Q: The target is Tn5 transposase, a bacterial enzyme, with this sequence: MSVIAWRIFFITLVARESPNLPCTFLLANEEWNVLYTKIHHTKHYPETPPTIRETVKWIAQLGGFLARKNDGEPGPITLWRGWKRLIDLAEGWNLALS

The starting minibinder is: SYNPKTMTEAEMRALARESVPEARAEMAAEAGEAGEEEEESEEERKQKSQEITVKAMHKIHEKLMASGEEAMEGVDEKFFRRMVKVAKEVVNE

Here is the predicted structure of the unmutated complex.
């Protein structure tokens, strides 16, 4: 659980300071692949890894964030929920591949 | 071993000085070059500095986790932000 807190602090900071960095700076290939597959319903991954900005948005969506109104940003609870779901999905993904 | 609850700034800086060279080495290995490719724009230099800092924070995280689960309970947002600030300072030395 504390590992999730570090990752939330980390991705939140990078999204604010360097949102255009490739997500591979913070996520393993399996994690962003699983995230992409879940969000877009396809395994046709982009040739360039998504940015941190895109990744934070998608993680928040997993956590139940509705990005309908301008100026709304996901809160830490939503990101925590999305991260937990992503970790569970990635774990299941890795089990299926073994 | 490291304990976020009790670490002094000197200890935080020592941790960063242990971690930044490892991050630099990892970036160099990923670039596939051991040589010198200088003459970077200021924007490129700032980008690399941010990338090194991010990788250094991963190394710092690993070392804190290796200090034990009880140590990780001392990690809050305040500690994280101070550690990032220290890491940035070490990267830019």
């Amino acid at each position: 659980m504390s590992v999730i807190a570090w990752r939330i602090f980390f991705i939140t900071l990078v999204a604010r300071e360097s949102p255009n960095l490739p997500c591979t700076f913070l996520l393993a290939n399996e994690e962003w692949n699983v995230l992409y597959t879940k969000i877009h319903h396809t395994k046709h991954y982009p040739e360039t890894p998504p940015t941190i900005r895109e990744t934070v948005k998608w993680i928040a969506q997993l956590g139940g964030f509705l990005a309908r109104k301008n100026d709304g940003e996901p809160g830490p609870i939503t990101l925590w929920r999305g991260w937990k779901r992503l970790i569970d999905l990635a774990e299941g993904w890795n089990l299926a591949l073994s | 071993s490291y304990n976020p609850k009790t670490m002094t700034e000197a200890e935080m800086r020592a941790l960063a000085r242990e971690s930044v060279p490892e991050a630099r080495a990892e970036m160099a290995a990923e670039a596939g070059e051991a040589g010198e490719e200088e003459e970077e724009s200021e924007e490129e230099r700032k980008q690399k500095s941010q990338e090194i800092t991010v990788k250094a924070m991963h190394k710092i995280h690993e070392k804190l986790m290796a200090s034990g689960e009880e140590a990780m309970e001392g990690v809050d947002e305040k500690f994280f932000r101070r550690m990032v600030k220290v890491a940035k300072e070490v990267v830019n030395e």

Where do they meet?

A: Binder helices 2 and 4 cover a mostly helical, hydrophobic patch formed by target W6, F9, F10, L13, L21, F25 and L26, with S18 and E17 as polar partners. All structures and binding outcomes here are computed, not measured.

Q: Each trial mutates the baseline, the best binder so far. Binder H61 rests on target W6, and D76 grazes target F9. How would H61Y with D76I change the interaction?

A: It is predicted to weaken it greatly. No reliable binding pose emerges. Tyrosine's larger ring may fit badly, or isoleucine may disturb the binder's loop.

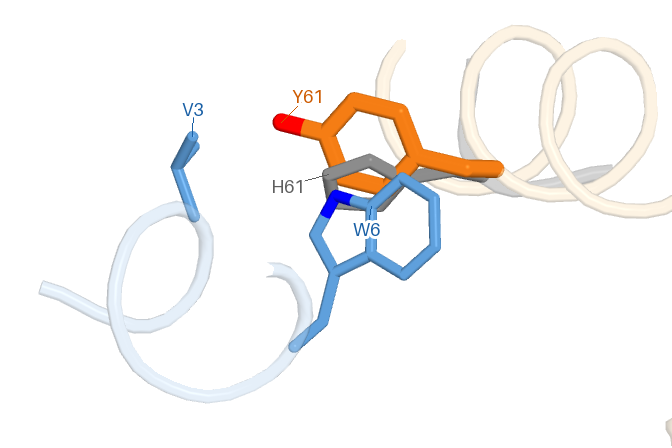
H61Y beside target V3 and W6, with the old side chain gray, the new one orange and target residues blue. These views use one predicted model apiece and draw its polar contacts as dashes; only those that persist from model to model count as bonds in the text.

Q: Binder Q47 brushes target L21, F80 lies against target W6, F9, F10 and L13, and K85 has no steady partner. Is the Q47M, F80M, K85M variant tighter or looser?

A: Looser, as modelled. M47 settles against target L21, but M80 misses L13. Binder H58 loses target F10, and binder R81 nears the similarly positive target R16. No single cause can be separated out.

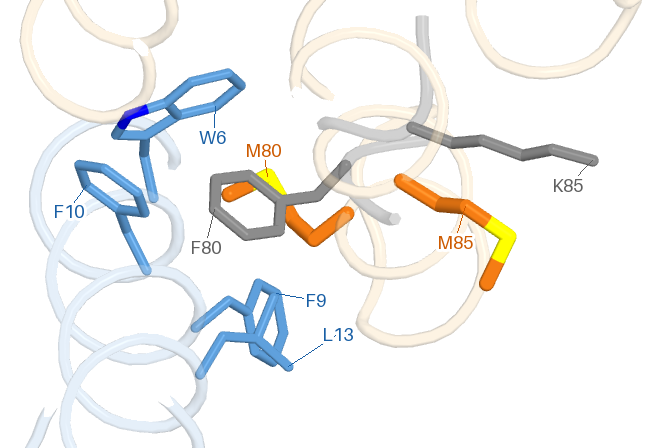
F80M and K85M, with target W6, F9, F10 and L13.

Q: Where does D76S with K85M land, changing the light touch on target F9 and that unpartnered lysine?

A: On par in predicted binding, so the baseline stays. Their contacts are unchanged, suggesting that neither charge is essential.

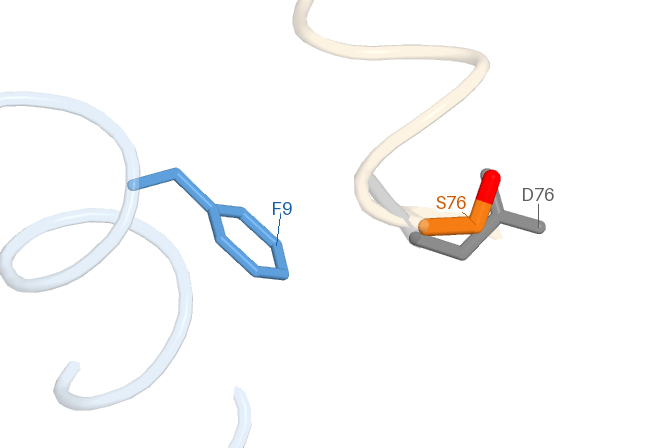
D76S beside target F9.

Q: Binder M65 makes no lasting contact, and E77 leans on target F9. Does M65Q with E77I outperform the baseline?

A: No, it is predicted to underperform. Q65 skims target V3 and I77 still meets target F9, so contacts don't explain the drop. Isoleucine's branching may suit helix 4 less well.

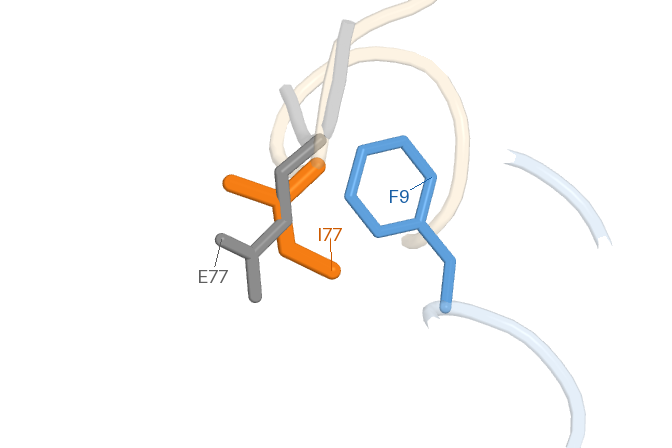
E77I beside target F9.

Q: Binder E51 lies against target L21 and F25, while M72 just reaches target S2. Does E51F with M72D make a better binder?

A: No, a far poorer one is predicted, with no convincing pose. A rigid ring may crowd position 51, or aspartate may unsettle helix 3.

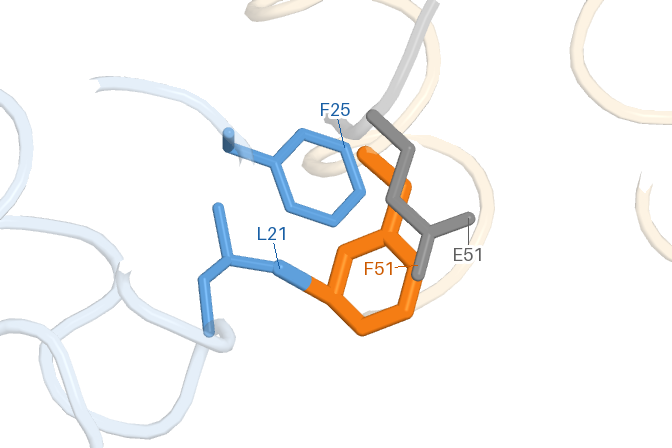
E51F beside target L21 and F25.

Q: Binder H58 touches target F10 and L26 and hydrogen-bonds to the F25 backbone. K88 forms a salt bridge with target E17. What would H58M with K88N do to binding?

A: It is expected to weaken it sharply, and the binder's placement becomes uncertain. Methionine cannot donate that hydrogen bond and asparagine has no charge, so two polar anchors probably go together.

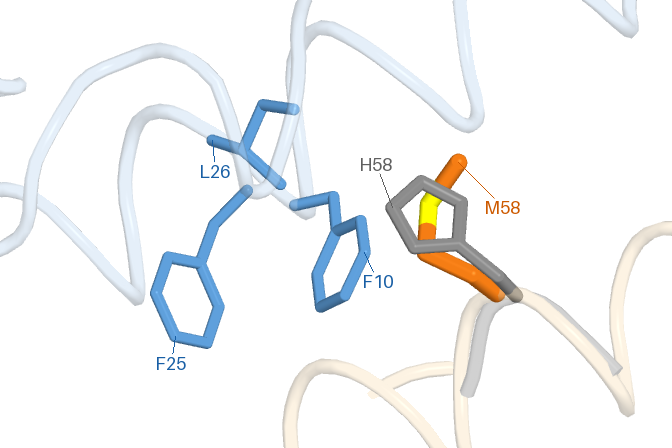
H58M among target F10, F25 and L26.

Q: Binder I60 grazes target W6, H61 rests on it, and F80 spans the target's W6 to L13 patch. Do I60V, H61Q and F80M tighten or loosen binding?

A: Neither; predicted affinity roughly matches the baseline, which stays. Q61 hydrogen-bonds to target W6, M80 keeps phenylalanine's partners, and binder M65 and M72 reach target V3 and W6 respectively. These gains may offset binder H58 losing target F10 and binder R81 approaching target R16.

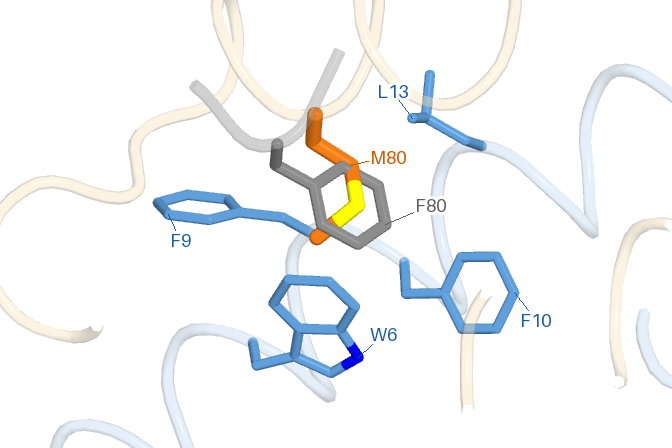
F80M among target W6, F9, F10 and L13.

Q: Binder E51 and H58 both meet target F25, with E51 also on L21 and H58 on F10 and L26. Where does E51R with H58R land?

A: Below the baseline in the predictions. R51 keeps its contacts, and R58 keeps the hydrogen bond but loses target L26. Binder R81 again nears target R16. The added positive charge may be unwelcome on this hydrophobic surface.

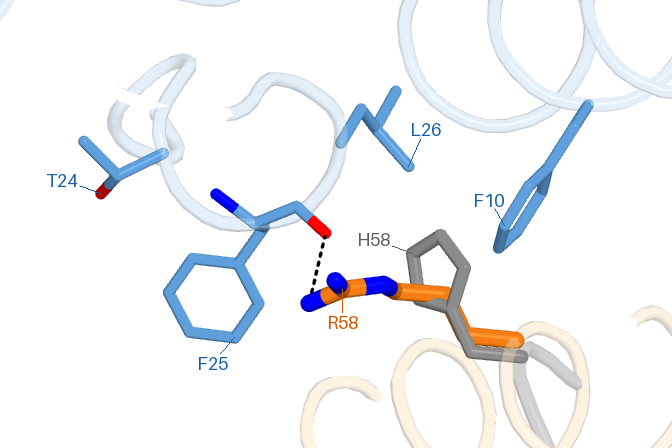
H58R among target F10, T24, F25 and L26.

Q: Binder E77 and F80 share target F9. Does E77N with F80M outperform the baseline?

A: No, computed binding is weaker, with no dependable pose. Asparagine favors helices less than glutamate does and may loosen helix 4, though its effect isn't isolated.

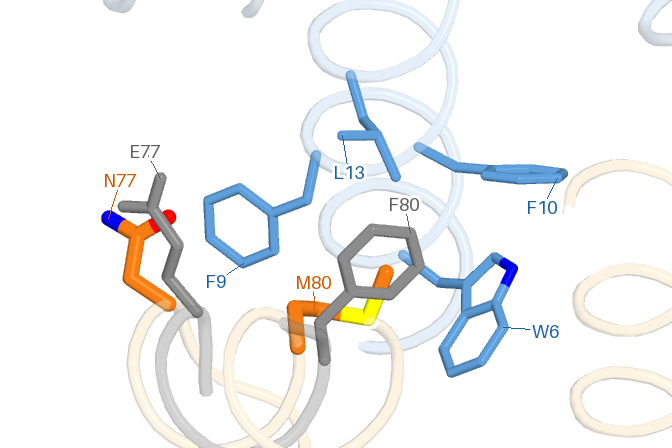
F80M and E77N, with target W6, F9, F10 and L13.

Q: Binder H61 sits on target W6, and V84 on target L13. Is the H61R, V84F version a better binder?

A: Yes, it is predicted to be far better, and it becomes the baseline. R61 stays on W6, while F84 covers target L13 and V14. Binder Q50, V54 and M72 gain packing on target S18, L21 and W6 respectively. The ring plausibly fills space that valine leaves empty, while arginine suits an aromatic face. Either mutation could carry the gain.

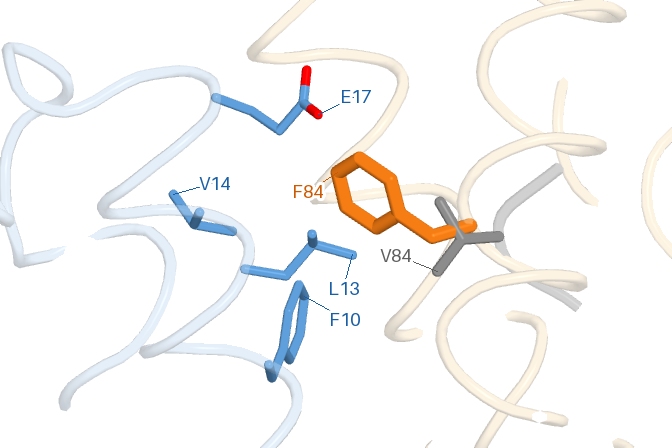
V84F among target F10, L13, V14 and E17.

Q: Binder E51 contacts target L21 and F25, while F80 and F84 line the target helix from W6 to V14. How would E51K, F80H and F84G change the interaction?

A: They would weaken it severely, by prediction. No trustworthy pose remains, probably because much hydrophobic surface disappears and glycine destabilizes the helix.

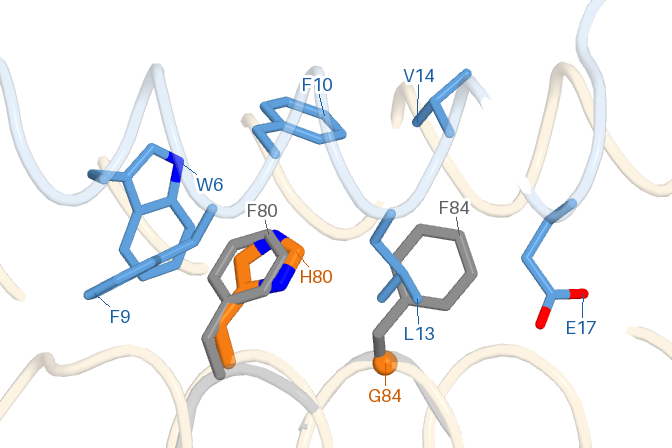
F80H and F84G overlaid on the baseline's pose, with target W6, F9, F10, L13, V14 and E17.

Q: Binder K55 rests on target F25, M57 on target W6 and F10, and F84 on target L13 and V14. Is the K55F, M57W, F84Y variant tighter or looser?

A: Much looser, as computed, and it cannot be placed with confidence. These bulkier aromatics may overfill an already snug interface.

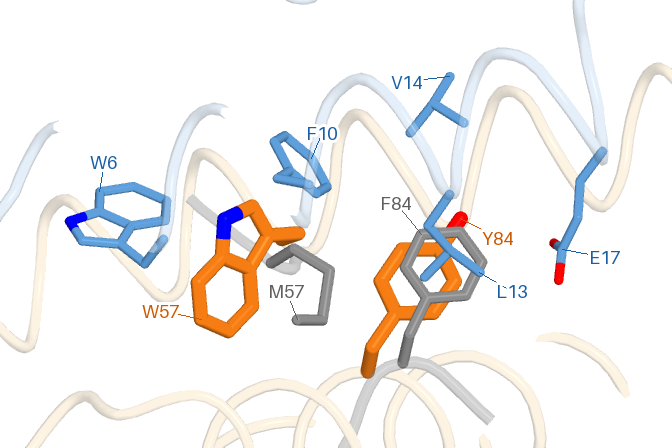
F84Y and M57W, with target W6, F10, L13, V14 and E17.

Q: Binder R61 meets target W6, D76 skims target F9, and F84 covers target L13 and V14. Where does the R61K, D76E, F84A variant land?

A: Far below the baseline in predicted binding. K61 and E76 preserve their contacts, but A84 loses V14 and hardly reaches L13. Losing the ring is the likeliest cause, though the other mutations may contribute.

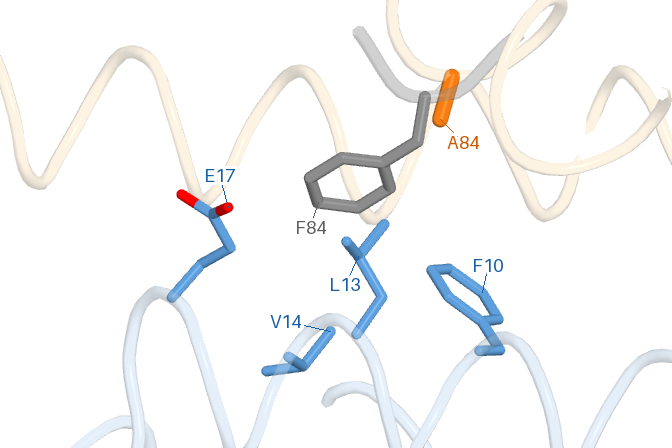
F84A among target F10, L13, V14 and E17.

Q: Binder K55 touches target F25, H58 holds target F10 and the F25 backbone, and R61 lies on target W6. Does the K55V, H58R, R61M variant outperform the baseline?

A: No, it is expected to underperform badly. All three still pack, but R58 lacks the hydrogen bond here. Binder M57, L64 and V75 lose target W6 while M65 gains it, suggesting a shifted, poorer fit.

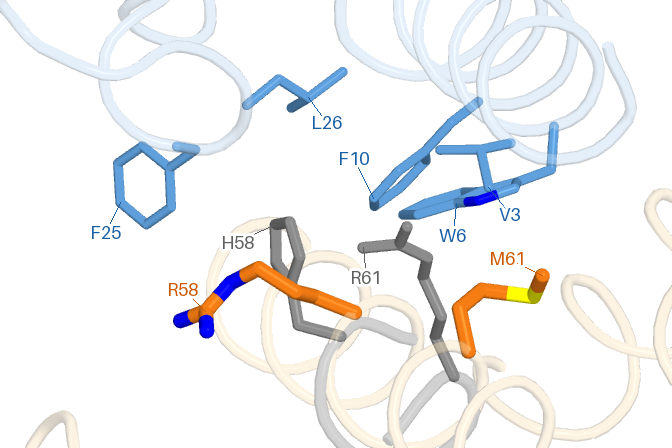
H58R and R61M, with target V3, W6, F10, F25 and L26.

Q: Binder M27 and F79 have no steady partners, while F80 contacts target W6, F9, F10 and L13. Do M27L, F79W and F80M make a better binder?

A: Yes, predicted binding improves, making this the baseline. L27 reaches target F25, W79 brushes target W6, and M80 trades target L13 for M1. Binder V75 also meets M1, and binder M72 forms a backbone hydrogen bond with it. Binder F84 gains target F10, though L64 leaves target W6. Broader coverage may explain the gain, but F80M also appears in weaker and unchanged variants, so it earns no separate credit.

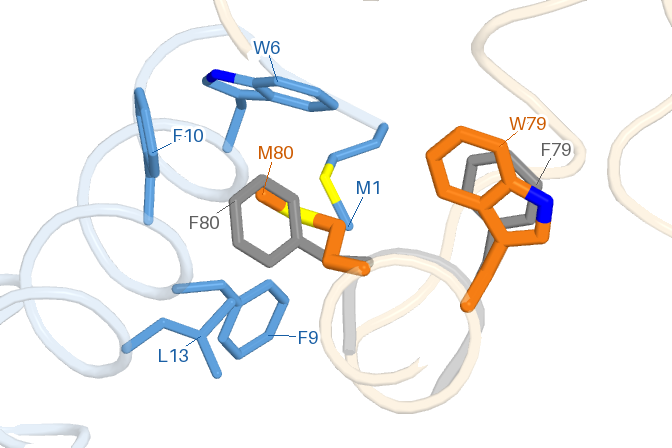
F80M and F79W, with target M1, W6, F9, F10 and L13.

Q: Binder E51 now leans on target F25, and G74 has no stable contact. How would E51Q with G74A change the interaction?

A: It likely wouldn't, according to the predictions, so neither is kept. Q51 still meets F25 and A74 gains no partner, suggesting that position 51 doesn't need its negative charge.

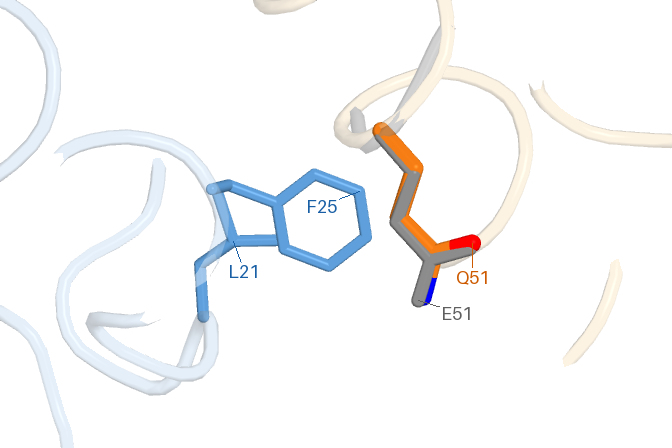
E51Q beside target L21 and F25.

Q: Which design is best overall?

A: The one carrying M27L, H61R, F79W, F80M and V84F, predicted to bind far better than the start, with a confidently modelled interface: SYNPKTMTEAEMRALARESVPEARAELAAEAGEAGEEEEESEEERKQKSQEITVKAMHKIREKLMASGEEAMEGVDEKWMRRMFKVAKEVVNE

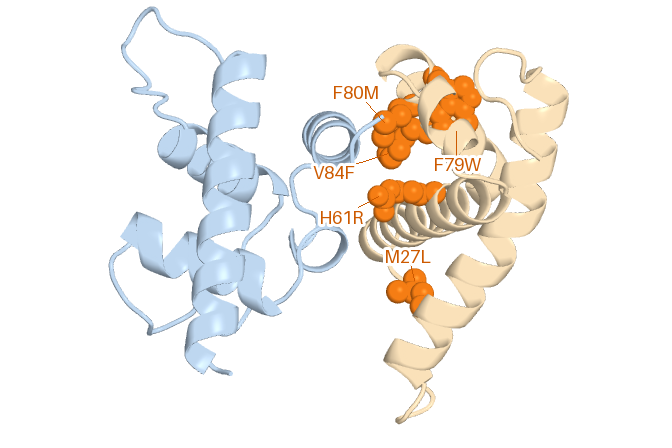
The final complex, with the target pale blue, the binder pale orange and side chains that differ from the start as orange spheres.

Q: What does this target want from a binder?

A: The predictions favor broad, well-fitted hydrophobic coverage. On the binder, that means phenylalanine at 84 over target F10, L13 and V14, methionine or phenylalanine at 80, and aliphatic side chains at 27, 54 and 57. Arginine at 61, along with binder M72 and V75, surrounds target W6.

They also favor keeping binder H58 for its hydrogen bond to the target F25 backbone, K88 opposite target E17, and E77 against target F9. They disfavor combinations that shrink position 84, put larger aromatics at 51, 55, 57 or 61, or remove the polar anchors. Because every trial combines mutations, these preferences for individual positions remain inferences.